# Shaping a nanobody against RsfS

How does a binder grip a surface that mixes oily side chains with acidic ones? Covering nonpolar groups is generally favorable, but taking water away from a charge is costly unless a polar partner replaces it. That is the problem posed by this site on ribosomal silencing factor RsfS, from unclassified Gammaproteobacteria.

Target sequence: MNKKLNNLIKKNLEEVKAIDTKILDLSKIDAFTEQLIVTTGTSKPHISAISKKITEELKKNKIKVYGFEGRGSKDWVLIDLGEVVLNIMSSSARELYDLESLWDPNL

Starting nanobody: DVQLQESGGGSVQAGGSLTLSCTASGLISRHSIMGWYRQAPGKERELIATITSSGNANYKDSVQGRFIITRDNTGDNTKSTVTLQMNRLKPEDTAVYYCNTVSPGDTEGTWGQGTRVTVSS

Predicted structure:
Amino acid sequence: MNKKLNNLIKKNLEEVKAIDTKILDLSKIDAFTEQLIVTTGTSKPHISAISKKITEELKKNKIKVYGFEGRGSKDWVLIDLGEVVLNIMSSSARELYDLESLWDPNL
Amino acid sequence: DVQLQESGGGSVQAGGSLTLSCTASGLISRHSIMGWYRQAPGKERELIATITSSGNANYKDSVQGRFIITRDNTGDNTKSTVTLQMNRLKPEDTAVYYCNTVSPGDTEGTWGQGTRVTVSS
Repeated sequence: MNKKLNNLIKKNLEEVKAIDTKILDLSKIDAFTEQLIVTTGTSKPHISAISKKITEELKKNKIKVYGFEGRGSKDWVLIDLGEVVLNIMSSSARELYDLESLWDPNL
Repeated sequence: DVQLQESGGGSVQAGGSLTLSCTASGLISRHSIMGWYRQAPGKERELIATITSSGNANYKDSVQGRFIITRDNTGDNTKSTVTLQMNRLKPEDTAVYYCNTVSPGDTEGTWGQGTRVTVSS
């Protein structure tokens, strides 16, 4: 688990007031990444602000972004960092798709 | 563009089984969630099962333990097949069943045309 990357992401999510950040460790299952992070934005502008803050900090720290899906979405933006995949979701999309249960290794 | 085709619907007696299939063709995000919805006459469409590209699944309580969703993806990401094994069917499972794919930036998703399941008492 990459604790420096996790701490960087958590700190910056708190600074932009992202809501209810959850971190799922997928390293014990055969998944597309080792860690899934899910957080909530309250509006399209807020989701954009979260996305911008995170990508700016990653660039400042020279961390490669492998993918960025859903730019401008009001419901679901994904930032792929390889070992970590960050999901920034509206509360409605987060509740409907329930990534936390889908990826819970204890279920 | 992604296209979905459902198949496998039909009529069965209560307690019977059916297998639905959904083939998605086109470029499909590896972060997509595919799933099955159903809509009974006069009711809203309801999500009953979802599955990730890695095979992690979630089910609505009303089908948990009776339905099994599986997903198989081609290595080039141009085709995904999702299967819904429906066991111990009840008359209240009668509905049109729809396959759906959603992904980051596309939460409306892509829908198939539906396949009808009728369960007689």

Residues are numbered sequentially along each chain, not by an antibody scheme. All structures and binding outcomes here are computational estimates, and none has been measured.

## 1. I33V

Problem: What does I33V do in the binder's CDR1 loop?

Solution: Predicted affinity falls. I33 rests against target W76, Y97 and L102, whereas valine only grazes W76 and L99. One carbon shorter, it probably underfills this hydrophobic patch. I33 stays.

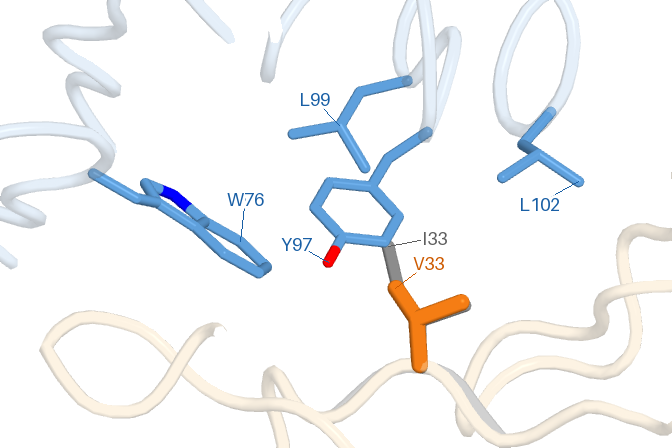
I33V, with the old side chain in gray, the new in orange, and target W76, Y97, L99 and L102 in blue. In every panel, a dashed line is a polar contact in that particular model; the discussion ignores those that don't recur across predictions.

## 2. I33T

Problem: How does the more polar I33T fare?

Solution: Predicted binding is far weaker than the starting design's. Threonine cannot be placed reliably, so contacts offer no explanation, though a short, polar side chain plausibly suits this patch poorly.

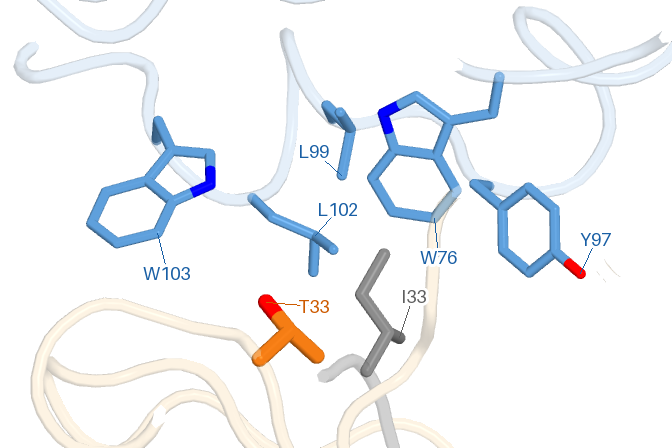
I33T beside target W76, Y97 and L102.

## 3. S54W

Problem: What follows from S54W in CDR2?

Solution: Predicted affinity rises. Serine meets only target W103, while tryptophan also reaches F32 and L36, probably burying more nonpolar surface. Nearby, binder N56 trades its contact with target W103 for a hydrogen bond to the L102 backbone. S54W is carried forward.

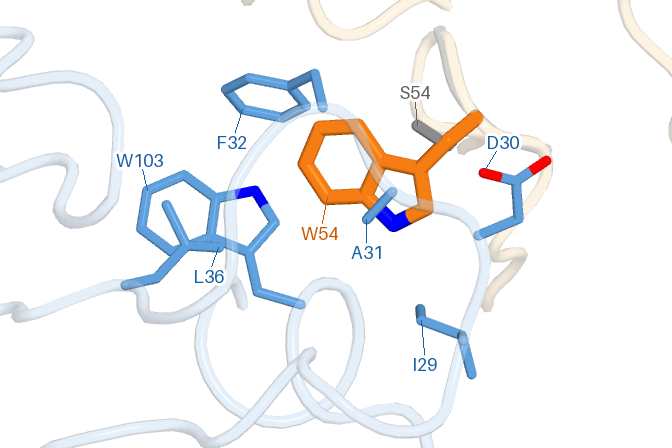
S54W with target F32, L36 and W103.

## 4. N58S

Problem: Does N58S in CDR2 make a difference?

Solution: Predicted binding is about level with the best design so far. Asparagine lies against target L102, and serine merely brushes D98 and L102, suggesting that the original contact contributes little. N58 stays.

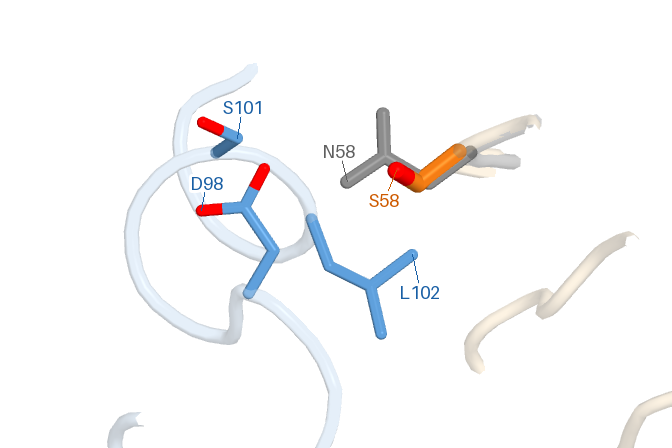
N58S near target D98, S101 and L102.

## 5. P104Y

Problem: How does P104Y affect CDR3?

Solution: This candidate comes out far behind in the prediction. Proline nestles against target E69, W76 and L78, but tyrosine's position is uncertain. Proline's compact ring may shape the loop so that binder G105 can hydrogen-bond to the backbone of target W76.

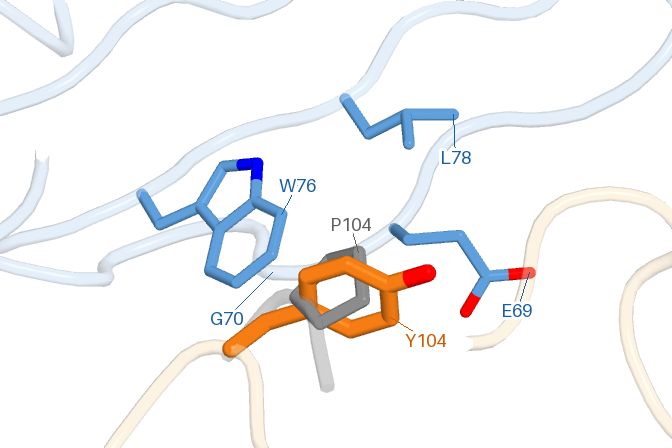
P104Y with target E69, W76 and L78.

## 6. N56R

Problem: What happens when N56R adds a positive charge to CDR2?

Solution: The mutation is predicted to impair binding. Arginine keeps the hydrogen bond to the target L102 backbone, adds one to the D104 backbone and leans on L102 and W103, while binder R30 loses target F32. The cost of immobilizing a long, charged side chain may outweigh the gains. N56 stays.

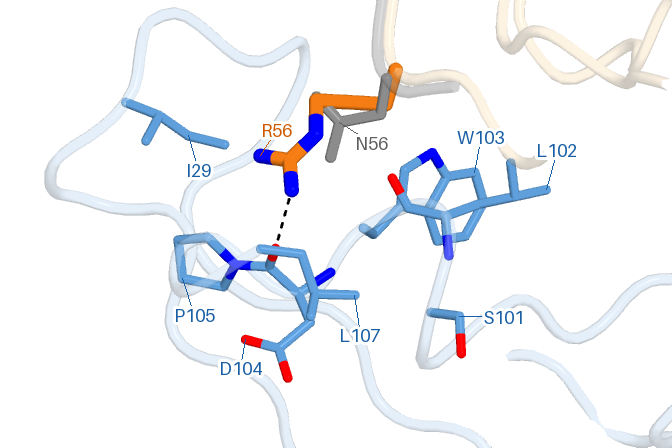
N56R beside target L102, W103 and D104.

## 7. W54E

Problem: What comes of exchanging a ring for an acid with W54E?

Solution: Predicted affinity hardly moves. Glutamate loses target L36 but still touches F32 and W103, perhaps preserving enough packing through its methylene groups. W54 is retained.

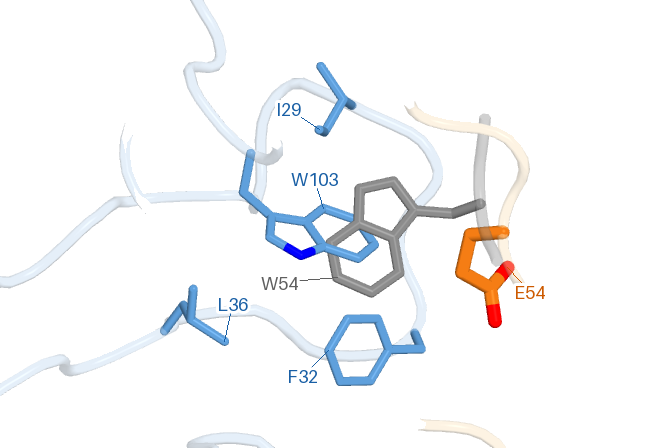
W54E near target F32, L36 and W103.

## 8. S103A

Problem: Does removing a CDR3 hydroxyl with S103A matter?

Solution: The prediction is essentially unchanged. Serine and alanine both just skim target W76, so the hydroxyl seems dispensable. The mutation is not adopted.

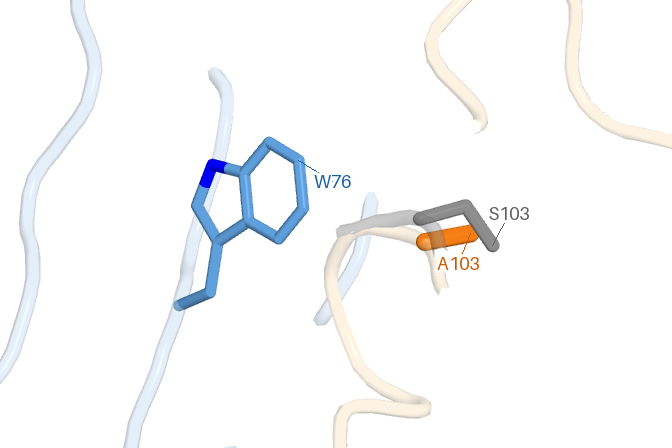
S103A beside target W76.

## 9. W54Y

Problem: How does the smaller aromatic of W54Y compare?

Solution: It comes out about even in the prediction. Like glutamate, tyrosine keeps target F32 and W103 and gives up L36, which appears tolerable in this design. W54 remains.

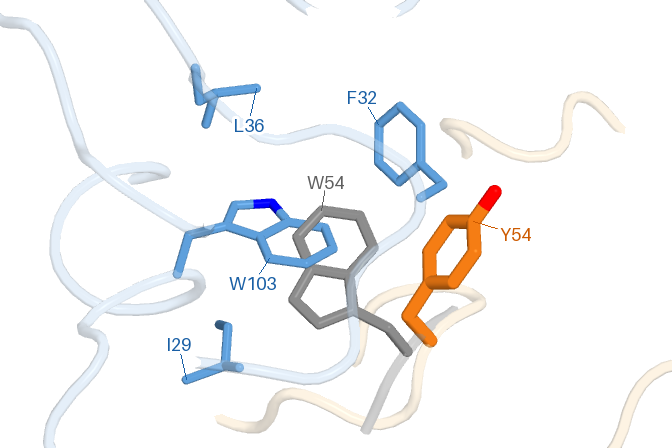
W54Y with target F32, L36 and W103.

## 10. N100D

Problem: What does N100D bring to CDR3?

Solution: Predicted binding stays much the same. Aspartate turns a glancing contact with target Y97 into a hydrogen bond, but stripping water from its charge may cancel the benefit. N100 stays.

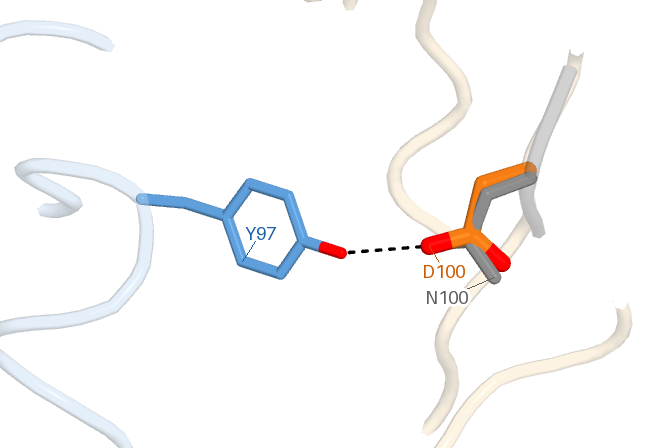
N100D next to target Y97.

## 11. W54A

Problem: What is the effect of W54A?

Solution: Predicted binding is weaker. Alanine touches target W103 but loses F32 and L36. Since serine also misses F32, while glutamate and tyrosine reach it, that contact probably matters. W54 is kept.

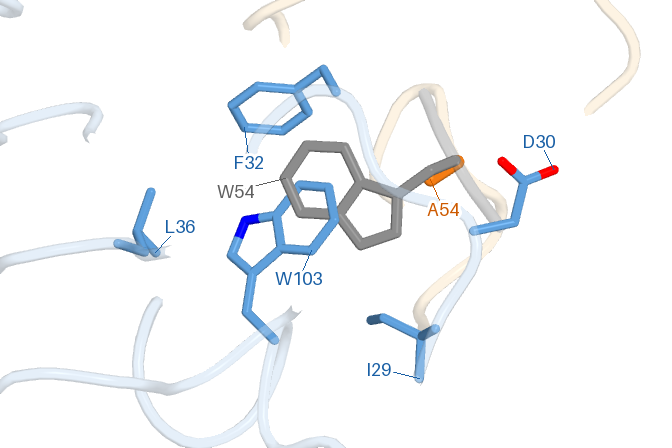
W54A near target F32, L36 and W103.

## 12. T52W

Problem: How does a larger CDR2 side chain, T52W, fare?

Solution: Predicted affinity falls. Threonine sits against target L102, whereas tryptophan contacts W76 and L99 instead. Binder R30, H31 and I33 all lose contacts, suggesting that the bulk disturbs CDR1. T52 stays.

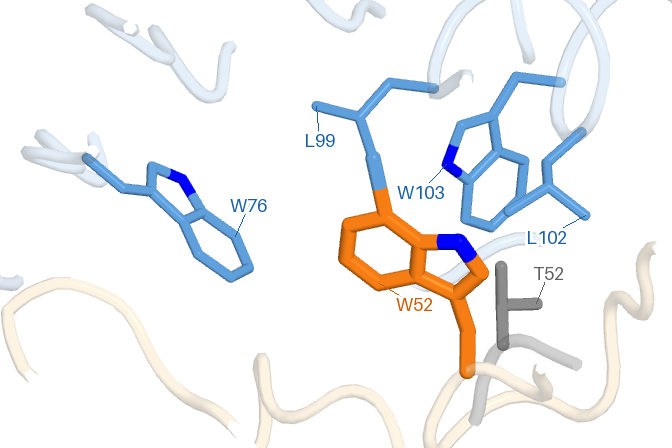
T52W with target W76, L99 and L102.

## 13. N58I+T107I

Problem: What does N58I+T107I do across CDR2 and CDR3?

Solution: The pair is predicted to improve binding. Binder I58 keeps target L102 and adds D98 and S101. Binder I107 keeps target D75 and W76, adds A93 and Y97, and makes a backbone hydrogen bond to Y97. Broader packing is the likely cause, although neither mutation can be credited alone. Both are carried forward.

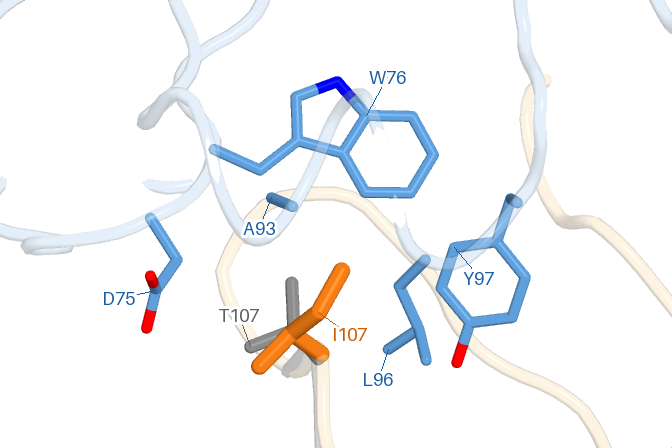
T107I with target D75, W76, A93 and Y97.

## 14. W54N+I58K

Problem: How does the polar pair W54N+I58K compare with the best design so far?

Solution: It comes out behind in the prediction. W54 by now touches target L26, A31, F32, L36 and W103. Asparagine keeps only W103 and hydrogen-bonds to the D30 backbone. Lysine retains target S101 and L102 and forms a salt bridge with D98. The polar gains apparently fail to repay the lost packing, but either mutation could be responsible, and neither is kept.

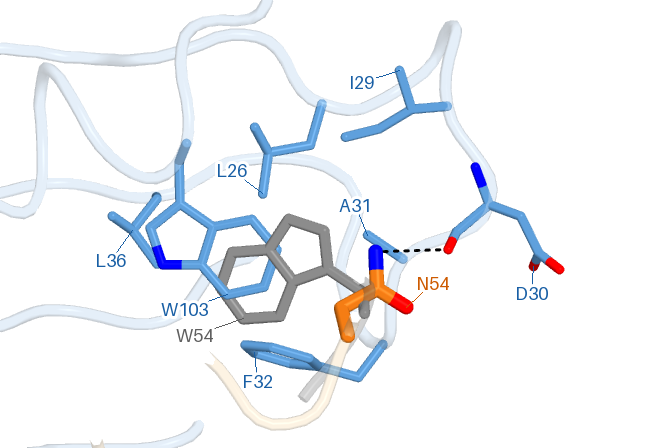
W54N beside target D30, F32, L36 and W103.

## 15. H31I

Problem: What does H31I change in CDR1?

Solution: Predicted binding is stronger. Histidine contacts target F32, L78 and V85. Isoleucine gives up V85 but adds L36, W76 and W103, a nonpolar cluster that probably prefers hydrocarbon to a polar ring. Binder N56 also gains contact with target L107 and a hydrogen bond to the D104 backbone. H31I is carried forward.

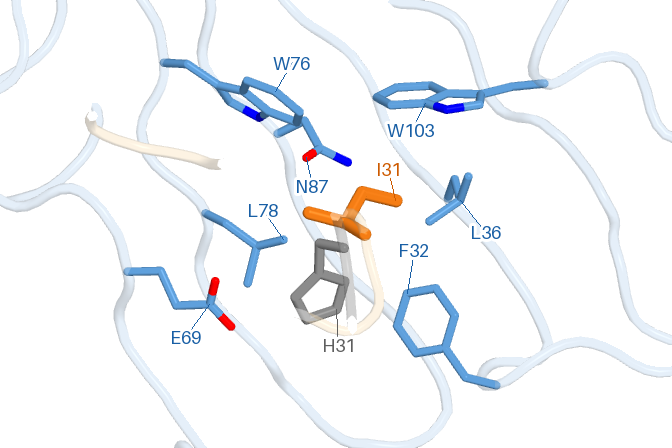
H31I among target F32, L36, W76, L78 and W103.

## 16. P104L

Problem: How does an aliphatic replacement, P104L, behave?

Solution: Predicted affinity falls sharply. Leucine has no dependable placement to compare with proline's fit against target E69, W76 and L78. Together with P104Y, this suggests a need for proline's size or backbone constraint. P104 stays.

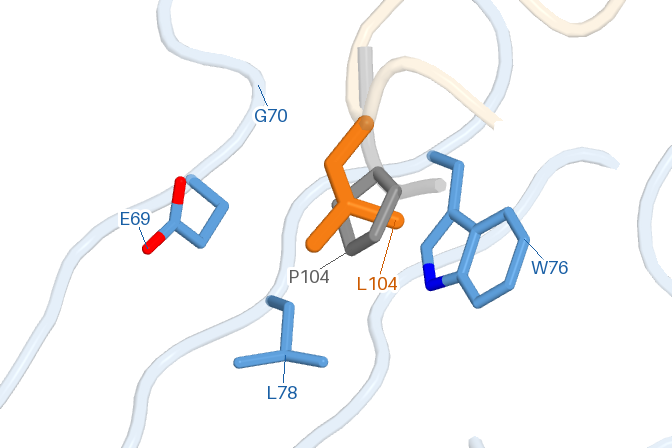
P104L near target E69, W76 and L78.

## 17. S103N

Problem: What does an amide contribute in S103N?

Solution: Predicted affinity holds roughly steady. Asparagine, like serine, scarcely reaches target W76, and a new contact between binder V102 and that residue brings no clear benefit. S103 stays.

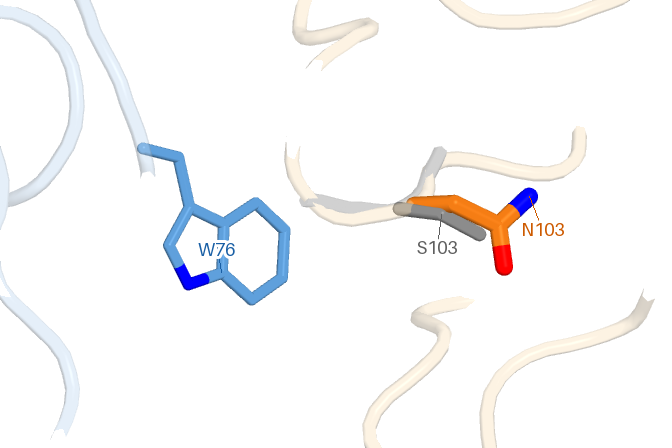
S103N beside target W76.

## 18. W54Y

Problem: How does W54Y fare with binder I31, I58 and I107 in place?

Solution: Predicted binding is now far weaker. Tyrosine keeps target W103 and picks up I29, but loses L26, A31, F32 and L36. Binder N56 also loses target D104 and L107. The same mutation is neutral in candidate 9, so the intervening changes seem to make the interface more dependent on tryptophan, which stays.

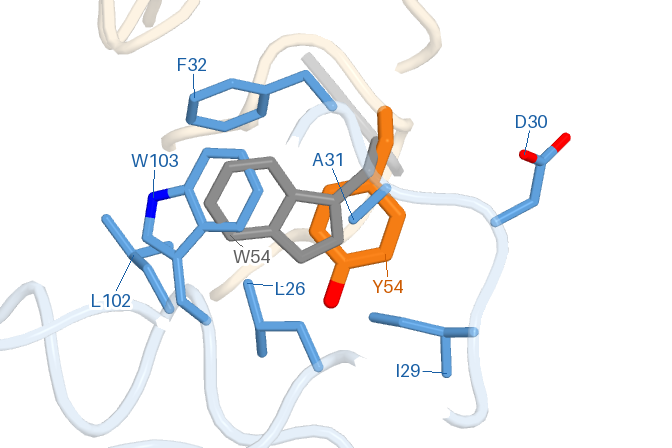
W54Y with target L26, I29, A31, F32 and W103.

## 19. W54L+S103L

Problem: What results from W54L+S103L?

Solution: This candidate comes out far behind in the prediction. L54 retains target A31, F32 and W103 but loses L26 and L36, while binder L103, like serine, only grazes target W76. Binder R30 loses its salt bridge to target D80, and binder I31 loses target L36 and W76. Position 54 is the likelier cause, given the earlier tolerance at 103, but neither leucine is tested alone. Both are dropped.

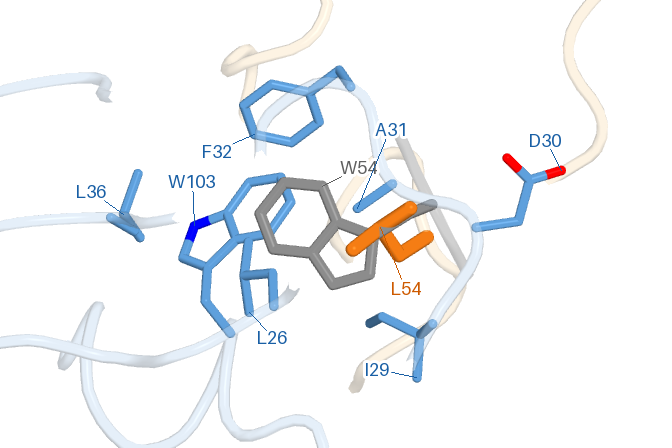
W54L near target L26, A31, F32, L36 and W103.

## The final design

The overall best carries H31I+S54W+N58I+T107I. Its interface is modelled with confidence, and its predicted binding is far stronger than the starting nanobody's.

Final sequence: DVQLQESGGGSVQAGGSLTLSCTASGLISRISIMGWYRQAPGKERELIATITSWGNAIYKDSVQGRFIITRDNTGDNTKSTVTLQMNRLKPEDTAVYYCNTVSPGDIEGTWGQGTRVTVSS

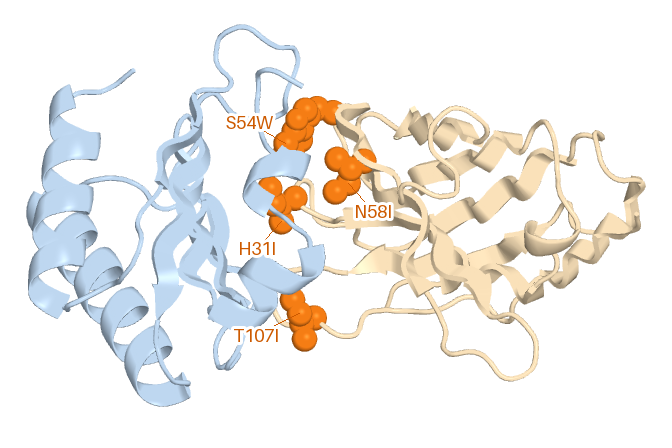
The final complex, with the target in pale blue, the binder in pale orange and side chains that differ from the start as orange spheres.

## What this target wants from a binder

The predictions favor well-fitted nonpolar side chains. In CDR1, binder I31 fills the cluster around target F32, L36 and L78, while binder I33 covers target Y97 and L102. In CDR2, tryptophan at 54 spans target L26, F32, L36 and W103. Isoleucines at binder 58 and 107, favored as a pair, extend the packing around target L102 and Y97.

They also favor keeping proline at binder 104, beside the backbone hydrogen bond from G105 to target W76. The best design retains polar partners too: binder S29 for target E69, binder R30 for target D80, and binder N56 for the target backbone.

The predictions argue against shrinking I33, replacing P104 with tyrosine or leucine, and putting tryptophan at 52 or arginine at 56. Small changes at binder 103 make little difference, and an extra hydrogen bond or salt bridge does not guarantee higher predicted affinity. Avoid replacing W54 once the other favored mutations are present, because a substitution tolerated in one design can be costly in another.